The target is a fungal ABM domain-containing protein from leotiomyceta, possibly one domain of a longer chain. The site lies near its C-terminus, where a helix runs into a loop.

Target sequence: MKMMLPFPKIPTFVHYELVPSGSGVAQKMSEEVAIVAIIQPAPGKLDRVRELFKAGLEYMQANEPETLEFSIYEEHGEAGVKLFMVERYASQAAMHKHESSDNYKAFFKTMMDEEILAGPPTISKGKYWLALRR

The binder is a 120-residue nanobody, numbered sequentially along its chain.

Starting sequence: QVQLQESGGGLVQAGGSLRLSCAASGSTDNVFVYGWYRQAPGKEREQVAGIFFEFLTKYADSVKGRFTISRDNDTVYLQMNSLKPEDTAVYYCAAGRWARGLGSPSYAYWGQGTQVTVSS

Backbone model:
């Protein structure tokens, strides 16, 4: 995790996409921002963290239309479970709105109060370079 | 590596205010915890305030209601109001990657300190 190679800062450009040139889709994708985050629950905390994320998804569904994707992947290994969040926001402003919400703050307060994490989270923020979507 | 630079210390009369700043530079992307500590002559260094994830705050009982920690990107502030002579100390900024919980943060990086002197 500490040895991740960061991508270079993404230059301002319009992504080449499967849509017509100059389309609003290309403009919207160049404004979108992404987060990939990794956490590892402490021993005995996996079900609790699942409850917290389920509640968070329900909140985002109801209250955050500009949070375009919040996908949670579980990797199960002998050392335990890792949770990967793949997040997509319509803009930098949408991401900041998510991070400033009462729900976001309550989520992290609960994680700290209940000592849910086995170690520091890994958080990587960026913009999309290329995507294939069907 | 993270470097911390404090500023804003000085001499102030009791009842007055000061605002301390701490600029963090270097490899700050995974710094999740900042704090302010102080050390008065002949006393042990004590935590004054901590801030986690830009918004979760903790204060020593002796400063609750008078001091406010805040963070804007890689700059951390300590607003100190209603200052008392017993607040006289060298104030240190600290930073770390991890804290198990709000009560016992682990700080790997420290500034050189800034003197705050409160006259009666």
């Amino acid at each position: 995790m500490k040895m991740m190679l960061p991508f270079p800062k993404i230059p301002t450009f319009v992504h080449y996409e499967l849509v017509p040139s100059g389309s609003g889709v290309a403009q919207k994708m160049s404004e979108e921002v992404a987060i990939v985050a990794i956490i590892q629950p402490a021993p005995g905390k996996l079900d609790r963290v699942r409850e917290l994320f389920k509640a968070g998804l329900e909140y985002m569904q109801a209250n955050e239309p500009e949070t375009l994707e919040f996908s949670i992947y579980e990797e199960h290994g002998e050392a335990g479970v890792k949770l990967f969040m793949v997040e997509r926001y319509a803009s930098q402003a949408a991401m900041h709105k998510h991070e400033s919400s009462d729900n976001y703050k309550a989520f992290f307060k609960t994680m700290m109060d209940e000592e849910i994490l086995a170690g520091p989270p890994t958080i990587s923020k960026g913009k999309y370079w290329l995507a294939l979507r069907r | 590596q993270v470097q911390l630079q404090e500023s804003g210390g000085g001499l102030v009369q009791a009842g007055g205010s000061l605002r301390l700043s701490c600029a963090a530079s270097g490899s700050t992307d995974n710094v999740f915890v900042y704090g302010w500590y102080r050390q008065a002559p002949g006393k042990e260094r004590e935590q004054v305030a901590g801030i986690f994830f830009e918004f979760l705050t903790k204060y020593a009982d002796s400063v609750k209601g008078r001091f406010t920690i805040s963070r804007d990107n890689d700059t951390v502030y300590l607003q100190m109001n209603s200052l008392k002579p017993e607040d006289t100390a060298v104030y240190y900024c600290a930073a770390g990657r991890w804290a198990r919980g709000l009560g016992s943060p682990s700080y790997a990086y420290w500034g050189q300190g800034t003197q705050v002197t409160v006259s009666s």

All structures and binding outcomes here are computed, not measured. Each candidate is made by mutating the parent, the best binder so far, and is compared with it.

The first candidate changes phenylalanine 52 to valine and phenylalanine 53 to lysine in CDR2, and glycine 96 to alanine in CDR3. The starting design has no reliable pose from which to read contacts. Under these mutations, predicted affinity goes up, and the candidate becomes the parent. Val52 rests on target Met112, Lys53 hydrogen-bonds to target Tyr104 while lying against Phe108, and Ala96 makes no lasting contact. Lysine's greasy stem and polar tip plausibly suit these aromatic neighbors, though no mutation is tested alone.

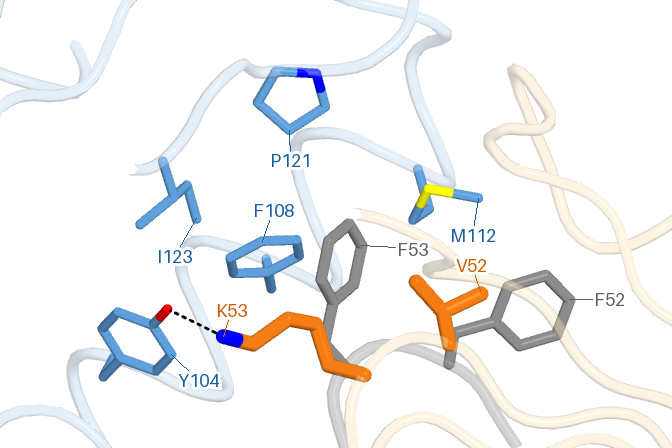
Phenylalanine 52 to valine and phenylalanine 53 to lysine near target Tyr104, Phe108 and Met112, with old side chains gray, new ones orange and target residues blue. Only one of the repeated predictions is pictured each time, with dashes for its possible hydrogen bonds; the discussion ignores those that don't recur across predictions.

Next come phenylalanine 55 to leucine and tryptophan 98 to lysine. Phe55, in CDR2, covers target Tyr104, Lys105 and Phe108, while Trp98, in CDR3, spans target Phe108, Met112, Leu117 and Gly119 through Pro121. Compared with the parent, the pair produces much looser predicted binding. No credible pose remains, probably because broad rings are removed from a largely nonpolar surface.

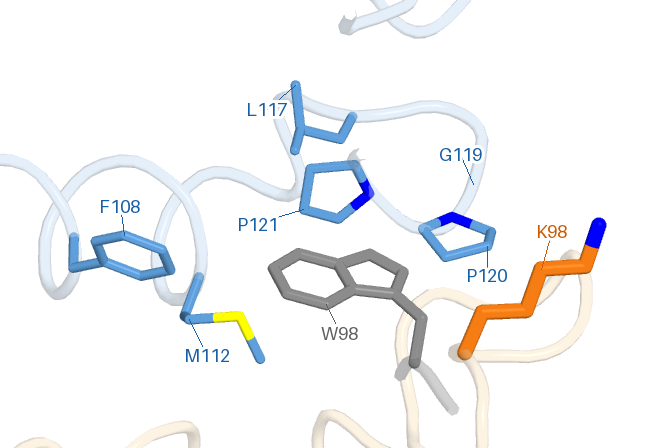
Tryptophan 98 to lysine, overlaid on the parent's pose, near target Phe108, Met112, Leu117 and Pro121.

Phenylalanine 55 to proline alters the same helix contact, alongside arginine 100 to glycine, where the arginine grazes target Met112, Glu115, Leu117 and Ala118. Carrying both, the binder is predicted to bind far worse than the parent. It cannot be placed with confidence. Proline and glycine offer less surface, and either could reshape its loop.

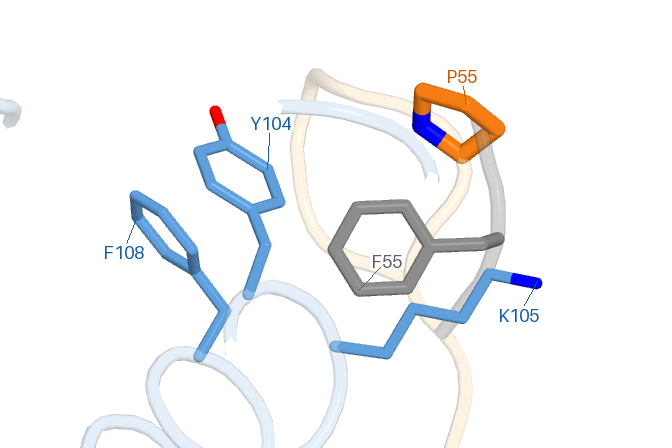
Phenylalanine 55 to proline beside target Tyr104, Lys105 and Phe108.

Another candidate pairs asparagine 30 to arginine in CDR1 with glycine 101 to threonine in CDR3. Asn30 hydrogen-bonds to the backbone of target Ile123, and Gly101 brushes target Met112. The predicted outcome for target engagement is a loss. Arg30 bonds to target Thr122 instead, and Thr101 still only brushes Met112. These modest changes do not clearly explain the decline.

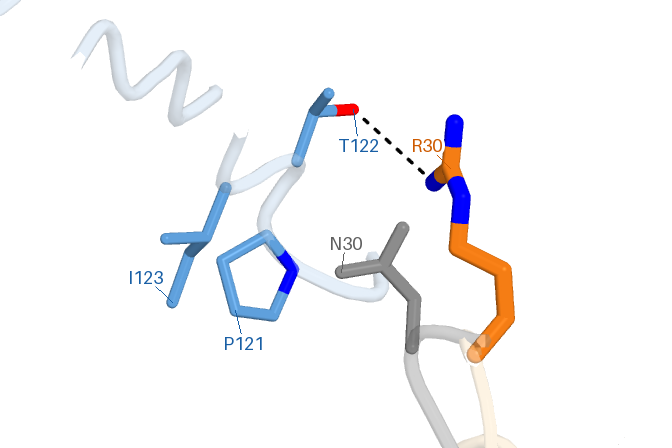
Asparagine 30 to arginine beside target Pro121, Thr122 and Ile123.

Phenylalanine 32 to methionine, phenylalanine 55 to valine and glycine 101 to arginine follow. In the parent, CDR1's Phe32 lies on target Pro121 and Ile123, Phe55 on the helix and Gly101 near target Met112. For predicted binding, the combination is strongly detrimental. The pose becomes uncertain. Valine may be too short to replace Phe55, although the other mutations could contribute.

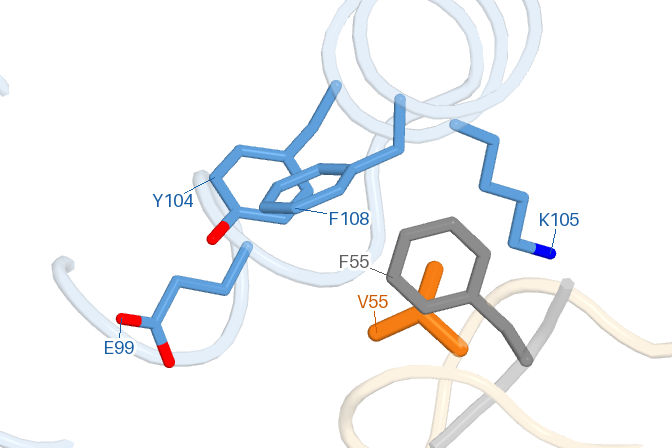
Phenylalanine 55 to valine near target Tyr104, Lys105 and Phe108.

The next mutations are valine 52 to tyrosine, arginine 100 to leucine and leucine 102 to methionine. Val52 sits against target Met112, which the other two touch only lightly. If these are applied, binding is expected to fall sharply. No dependable pose emerges. Tyrosine may crowd the helix, and leucine gives up a positive charge near target Glu115.

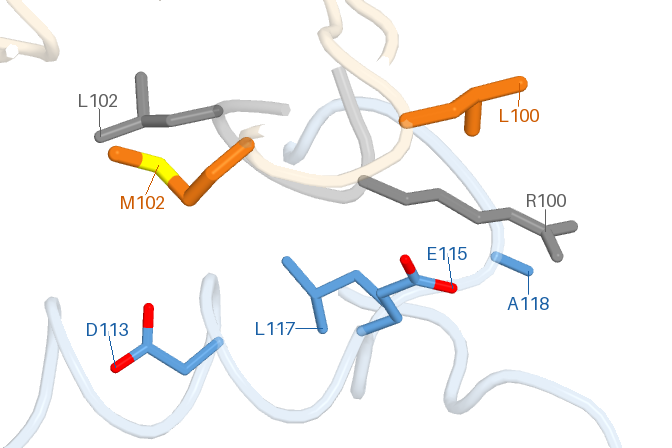
Arginine 100 to leucine and leucine 102 to methionine near target Glu115, Leu117 and Ala118.

Phenylalanine 32 to tyrosine and phenylalanine 55 to tyrosine add hydroxyls to the rings on target Pro121 and Phe108, respectively. With them comes alanine 99 to arginine, at a glancing contact with target Met112. Under these mutations, predicted affinity drops steeply. The pose is again unresolved, perhaps because the hydroxyls or the long arginine cannot be accommodated.

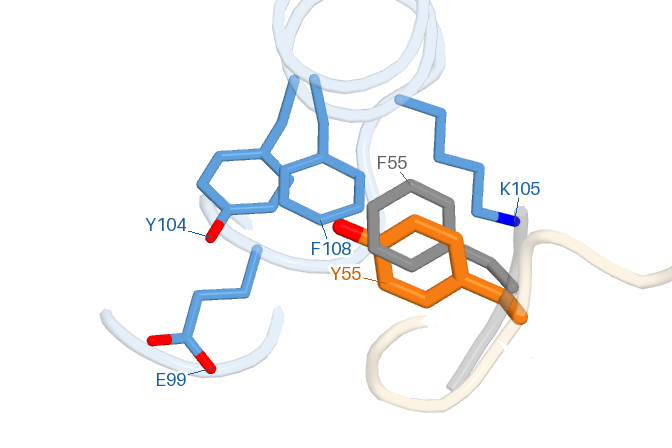
Phenylalanine 55 to tyrosine near target Glu99, Tyr104, Lys105 and Phe108.

Within CDR3, one candidate combines tryptophan 98 to glycine, arginine 100 to tyrosine and glycine 101 to phenylalanine. Trp98 has an extensive footprint on the target's helix and loop, while the other two skim that surface. Relative to the parent, this produces much looser modelled binding. With no trustworthy pose left, it appears that rings added nearby cannot stand in for the tryptophan.

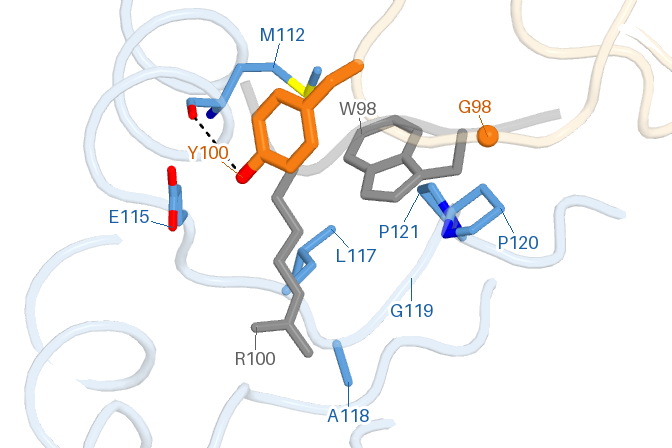
Tryptophan 98 to glycine and arginine 100 to tyrosine along target Met112, Glu115 and Leu117 through Pro121.

Lysine 53 to arginine, phenylalanine 55 to tyrosine, leucine 56 to valine and leucine 102 to phenylalanine come together. Lys53 and Phe55 meet target Tyr104 and Phe108, Leu56 leans on target Lys109 and Met112, and Leu102 grazes that methionine. Carrying these, the binder is predicted to bind worse than the parent. Its placement is uncertain, suggesting that even conservative substitutions can disturb the fit to the helix.

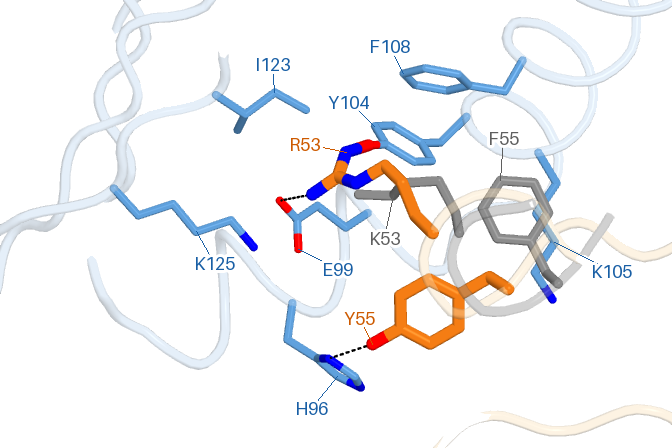
Lysine 53 to arginine and phenylalanine 55 to tyrosine near target Tyr104, Lys105 and Phe108.

Glutamate 54 to aspartate shortens a CDR2 residue with no steady target contact, and glycine 101 to serine adds a side chain near target Met112. The predicted outcome for engagement is an improvement, and both pass into the new parent. Asp54 still has no steady partner, while Ser101 lightly touches target Met112 and Glu115. A small hydroxyl may suit this polar edge, but such faint contacts explain little.

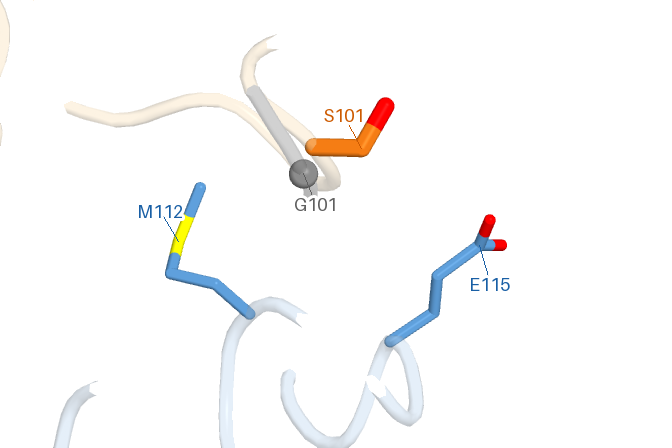
Glycine 101 to serine beside target Met112 and Glu115.

Arginine 97 to glycine is paired with leucine 102 to isoleucine. Arg97 lies against target Pro120, and Leu102 brushes target Met112. For predicted binding, the pair is detrimental. Gly97 scarcely reaches the proline, whereas Ile102 keeps its light contact, so lost packing or a more flexible CDR3 is a plausible cause.

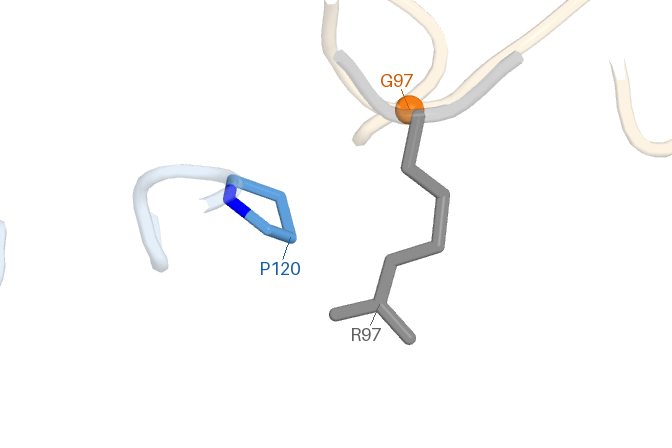
Arginine 97 to glycine beside target Pro120.

The next candidate carries phenylalanine 32 to asparagine, glycine 103 to arginine, proline 105 to leucine and alanine 108 to aspartate. Only Phe32 has steady target contacts, with Pro121 and Ile123. If these mutations are applied, binding is expected to go up, and the candidate becomes the parent. Arg103 forms a salt bridge with target Glu115, while the other new residues make no lasting contact.

Elsewhere, binder Val52 and Leu56 gain target Phe108, and Arg100 settles against target Glu115. Binder Asn30 loses its hydrogen bond, and Trp98 leaves target Phe108 and Met112. Charge pairing and closer CDR2 packing may outweigh these losses, though no single mutation can be credited.

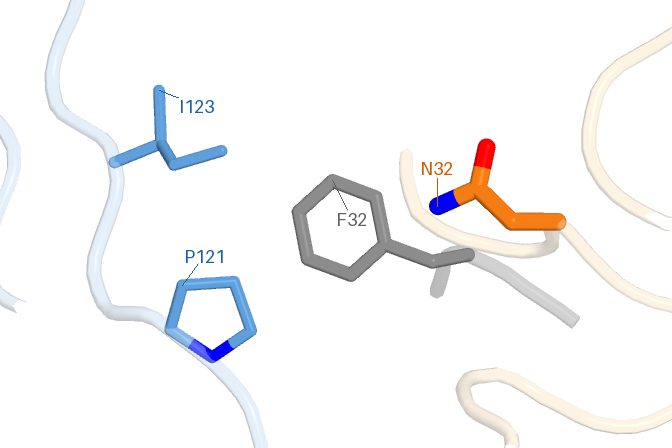
Phenylalanine 32 to asparagine beside target Pro121 and Ile123.

Valine 52 to methionine, arginine 100 to serine, leucine 102 to phenylalanine and arginine 103 to asparagine follow. Val52 contacts target Phe108 and Met112, and Leu102 grazes the latter. Both arginines engage target Glu115, and Arg100 also hydrogen-bonds to the target backbone at Leu117 and Ala118. Under these mutations, predicted affinity falls sharply.

The pose shifts. Met52 keeps its partners, Phe102 loses contact, Ser100 rests on target Leu117 and Gly119, and Asn103 hydrogen-bonds to Glu115. Losing the salt bridge and backbone bonds probably matters, as may a new repulsion between binder Lys53 and target Lys125.

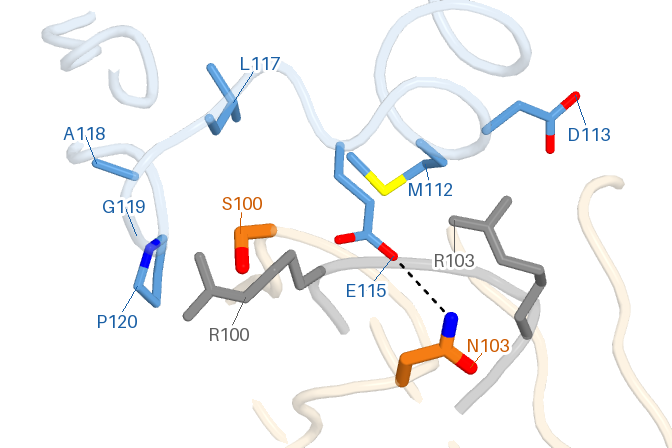
Arginine 100 to serine and arginine 103 to asparagine near target Glu115, Leu117, Ala118 and Gly119.

Another candidate combines lysine 53 to leucine, arginine 100 to serine, leucine 102 to valine and arginine 103 to glutamine. These positions supply the bond to target Tyr104, the light touch on Met112 and the arginine contacts around Glu115. Against the parent, the set produces far looser predicted binding. Leu53 keeps target Phe108 but cannot bond to Tyr104, Ser100 and Val102 merely skim the surface, and Gln103 disengages. The loss of polar anchors is the likely reason.

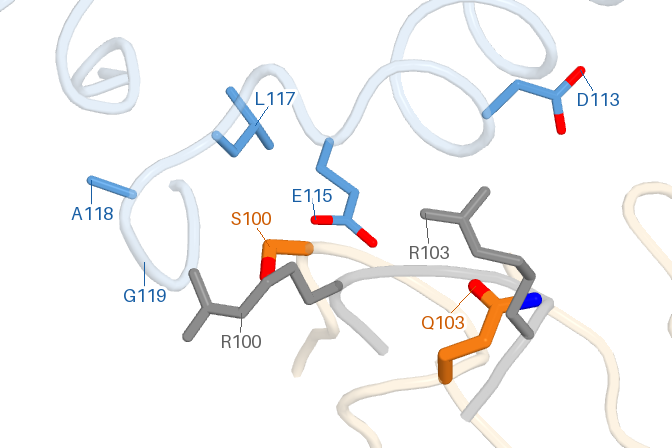
Arginine 100 to serine and arginine 103 to glutamine near target Glu115, Leu117 and Ala118.

Valine 52 to tryptophan and leucine 56 to tyrosine enlarge the residues on target Phe108 and Met112, with Leu56 also touching target Lys109. Carrying both, the binder is predicted to bind much worse than the parent. Trp52 keeps its partners, and Tyr56 leaves Phe108 but hydrogen-bonds to target Asp113. Meanwhile, binder Lys53 loses target Phe108, and Arg100 loses target Glu115 and its bond to Ala118. The added bulk seems to push neighboring contacts apart.

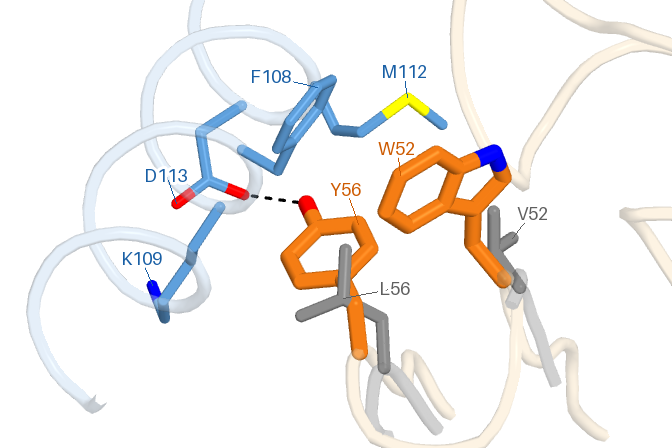
Valine 52 to tryptophan and leucine 56 to tyrosine near target Phe108, Lys109, Met112 and Asp113.

Phenylalanine 55 to glycine, leucine 56 to arginine and leucine 102 to proline come next. Phe55 and Leu56 together cover target Lys105, Phe108, Lys109 and Met112, and Leu102 brushes the methionine. The predicted outcome for engagement is a large loss. No convincing pose survives, plausibly because nonpolar cover is removed and a positive charge is placed near the target's lysines.

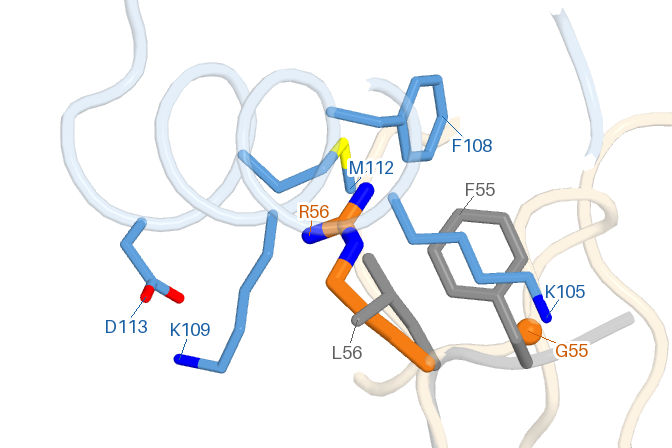
Phenylalanine 55 to glycine and leucine 56 to arginine, overlaid on the parent's pose, near target Lys105, Phe108, Lys109 and Met112.

Asparagine 30 to glycine, tryptophan 98 to phenylalanine and serine 106 to valine are introduced together. Only Trp98 steadily contacts the target, along Gly119, Pro120 and Pro121. For predicted binding, the set is detrimental. Phe98 keeps those partners and adds target Leu117, binder Phe55 regains target Tyr104, and Gly30 and Val106 stay clear. The contacts do not explain the loss, though a smaller ring may cover the prolines less well.

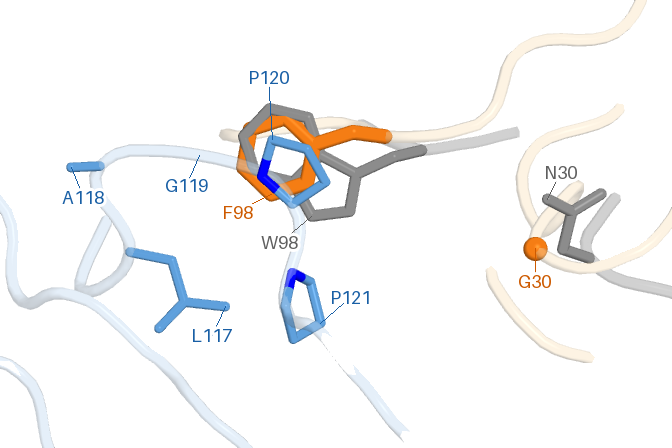
Tryptophan 98 to phenylalanine and asparagine 30 to glycine, with target Leu117 through Pro121.

Phenylalanine 55 to glycine also appears with leucine 102 to tyrosine and arginine 103 to asparagine. In the parent, Phe55 lies on target Lys105 and Phe108, Leu102 grazes target Met112, and Arg103 pairs with target Glu115. If these mutations are applied, binding is expected to drop steeply. No reliable pose is found, consistent with removing both a helix contact and the salt bridge.

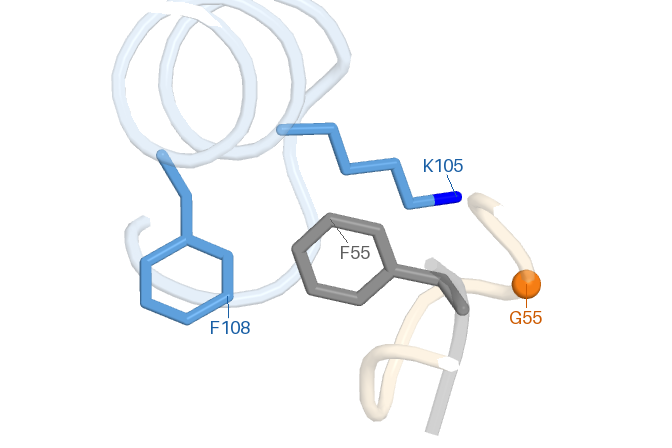
Phenylalanine 55 to glycine beside target Lys105 and Phe108.

The best design overall is the candidate that introduces Asn32, Arg103, Leu105 and Asp108, inheriting Val52, Lys53, Asp54, Ala96 and Ser101. It is predicted to bind far better than the starting design, with moderate confidence in its interface.

Final sequence: QVQLQESGGGLVQAGGSLRLSCAASGSTDNVNVYGWYRQAPGKEREQVAGIVKDFLTKYADSVKGRFTISRDNDTVYLQMNSLKPEDTAVYYCAAARWARSLRSLSYDYWGQGTQVTVSS

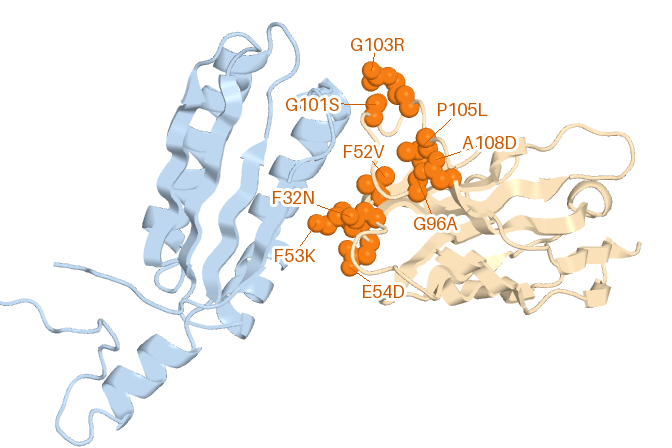
The final complex, with the target pale blue, the binder pale orange and side chains that differ from the start as orange spheres.

Against the target's helix, the predictions favor a close-fitting CDR2: compact, nonpolar Val52 and Leu56 on target Phe108 and Met112, Lys53 bonding to target Tyr104, and Phe55 across target Lys105 and Phe108. Against the loop, they favor the broad ring of Trp98 on target Gly119 through Pro121, with Arg100, a small Ser101 and Arg103 around target Glu115. Arg100 also holds the loop's backbone, and Arg103 supplies the salt bridge.

They disfavor bulky rings at binder positions 52 and 56, removal of the CDR3 arginines, and replacement of Trp98 or Phe55. Every candidate lacking Phe55 loses its reliable pose, even with tyrosine there. Because mutations always come in groups, each of these preferences remains an inference.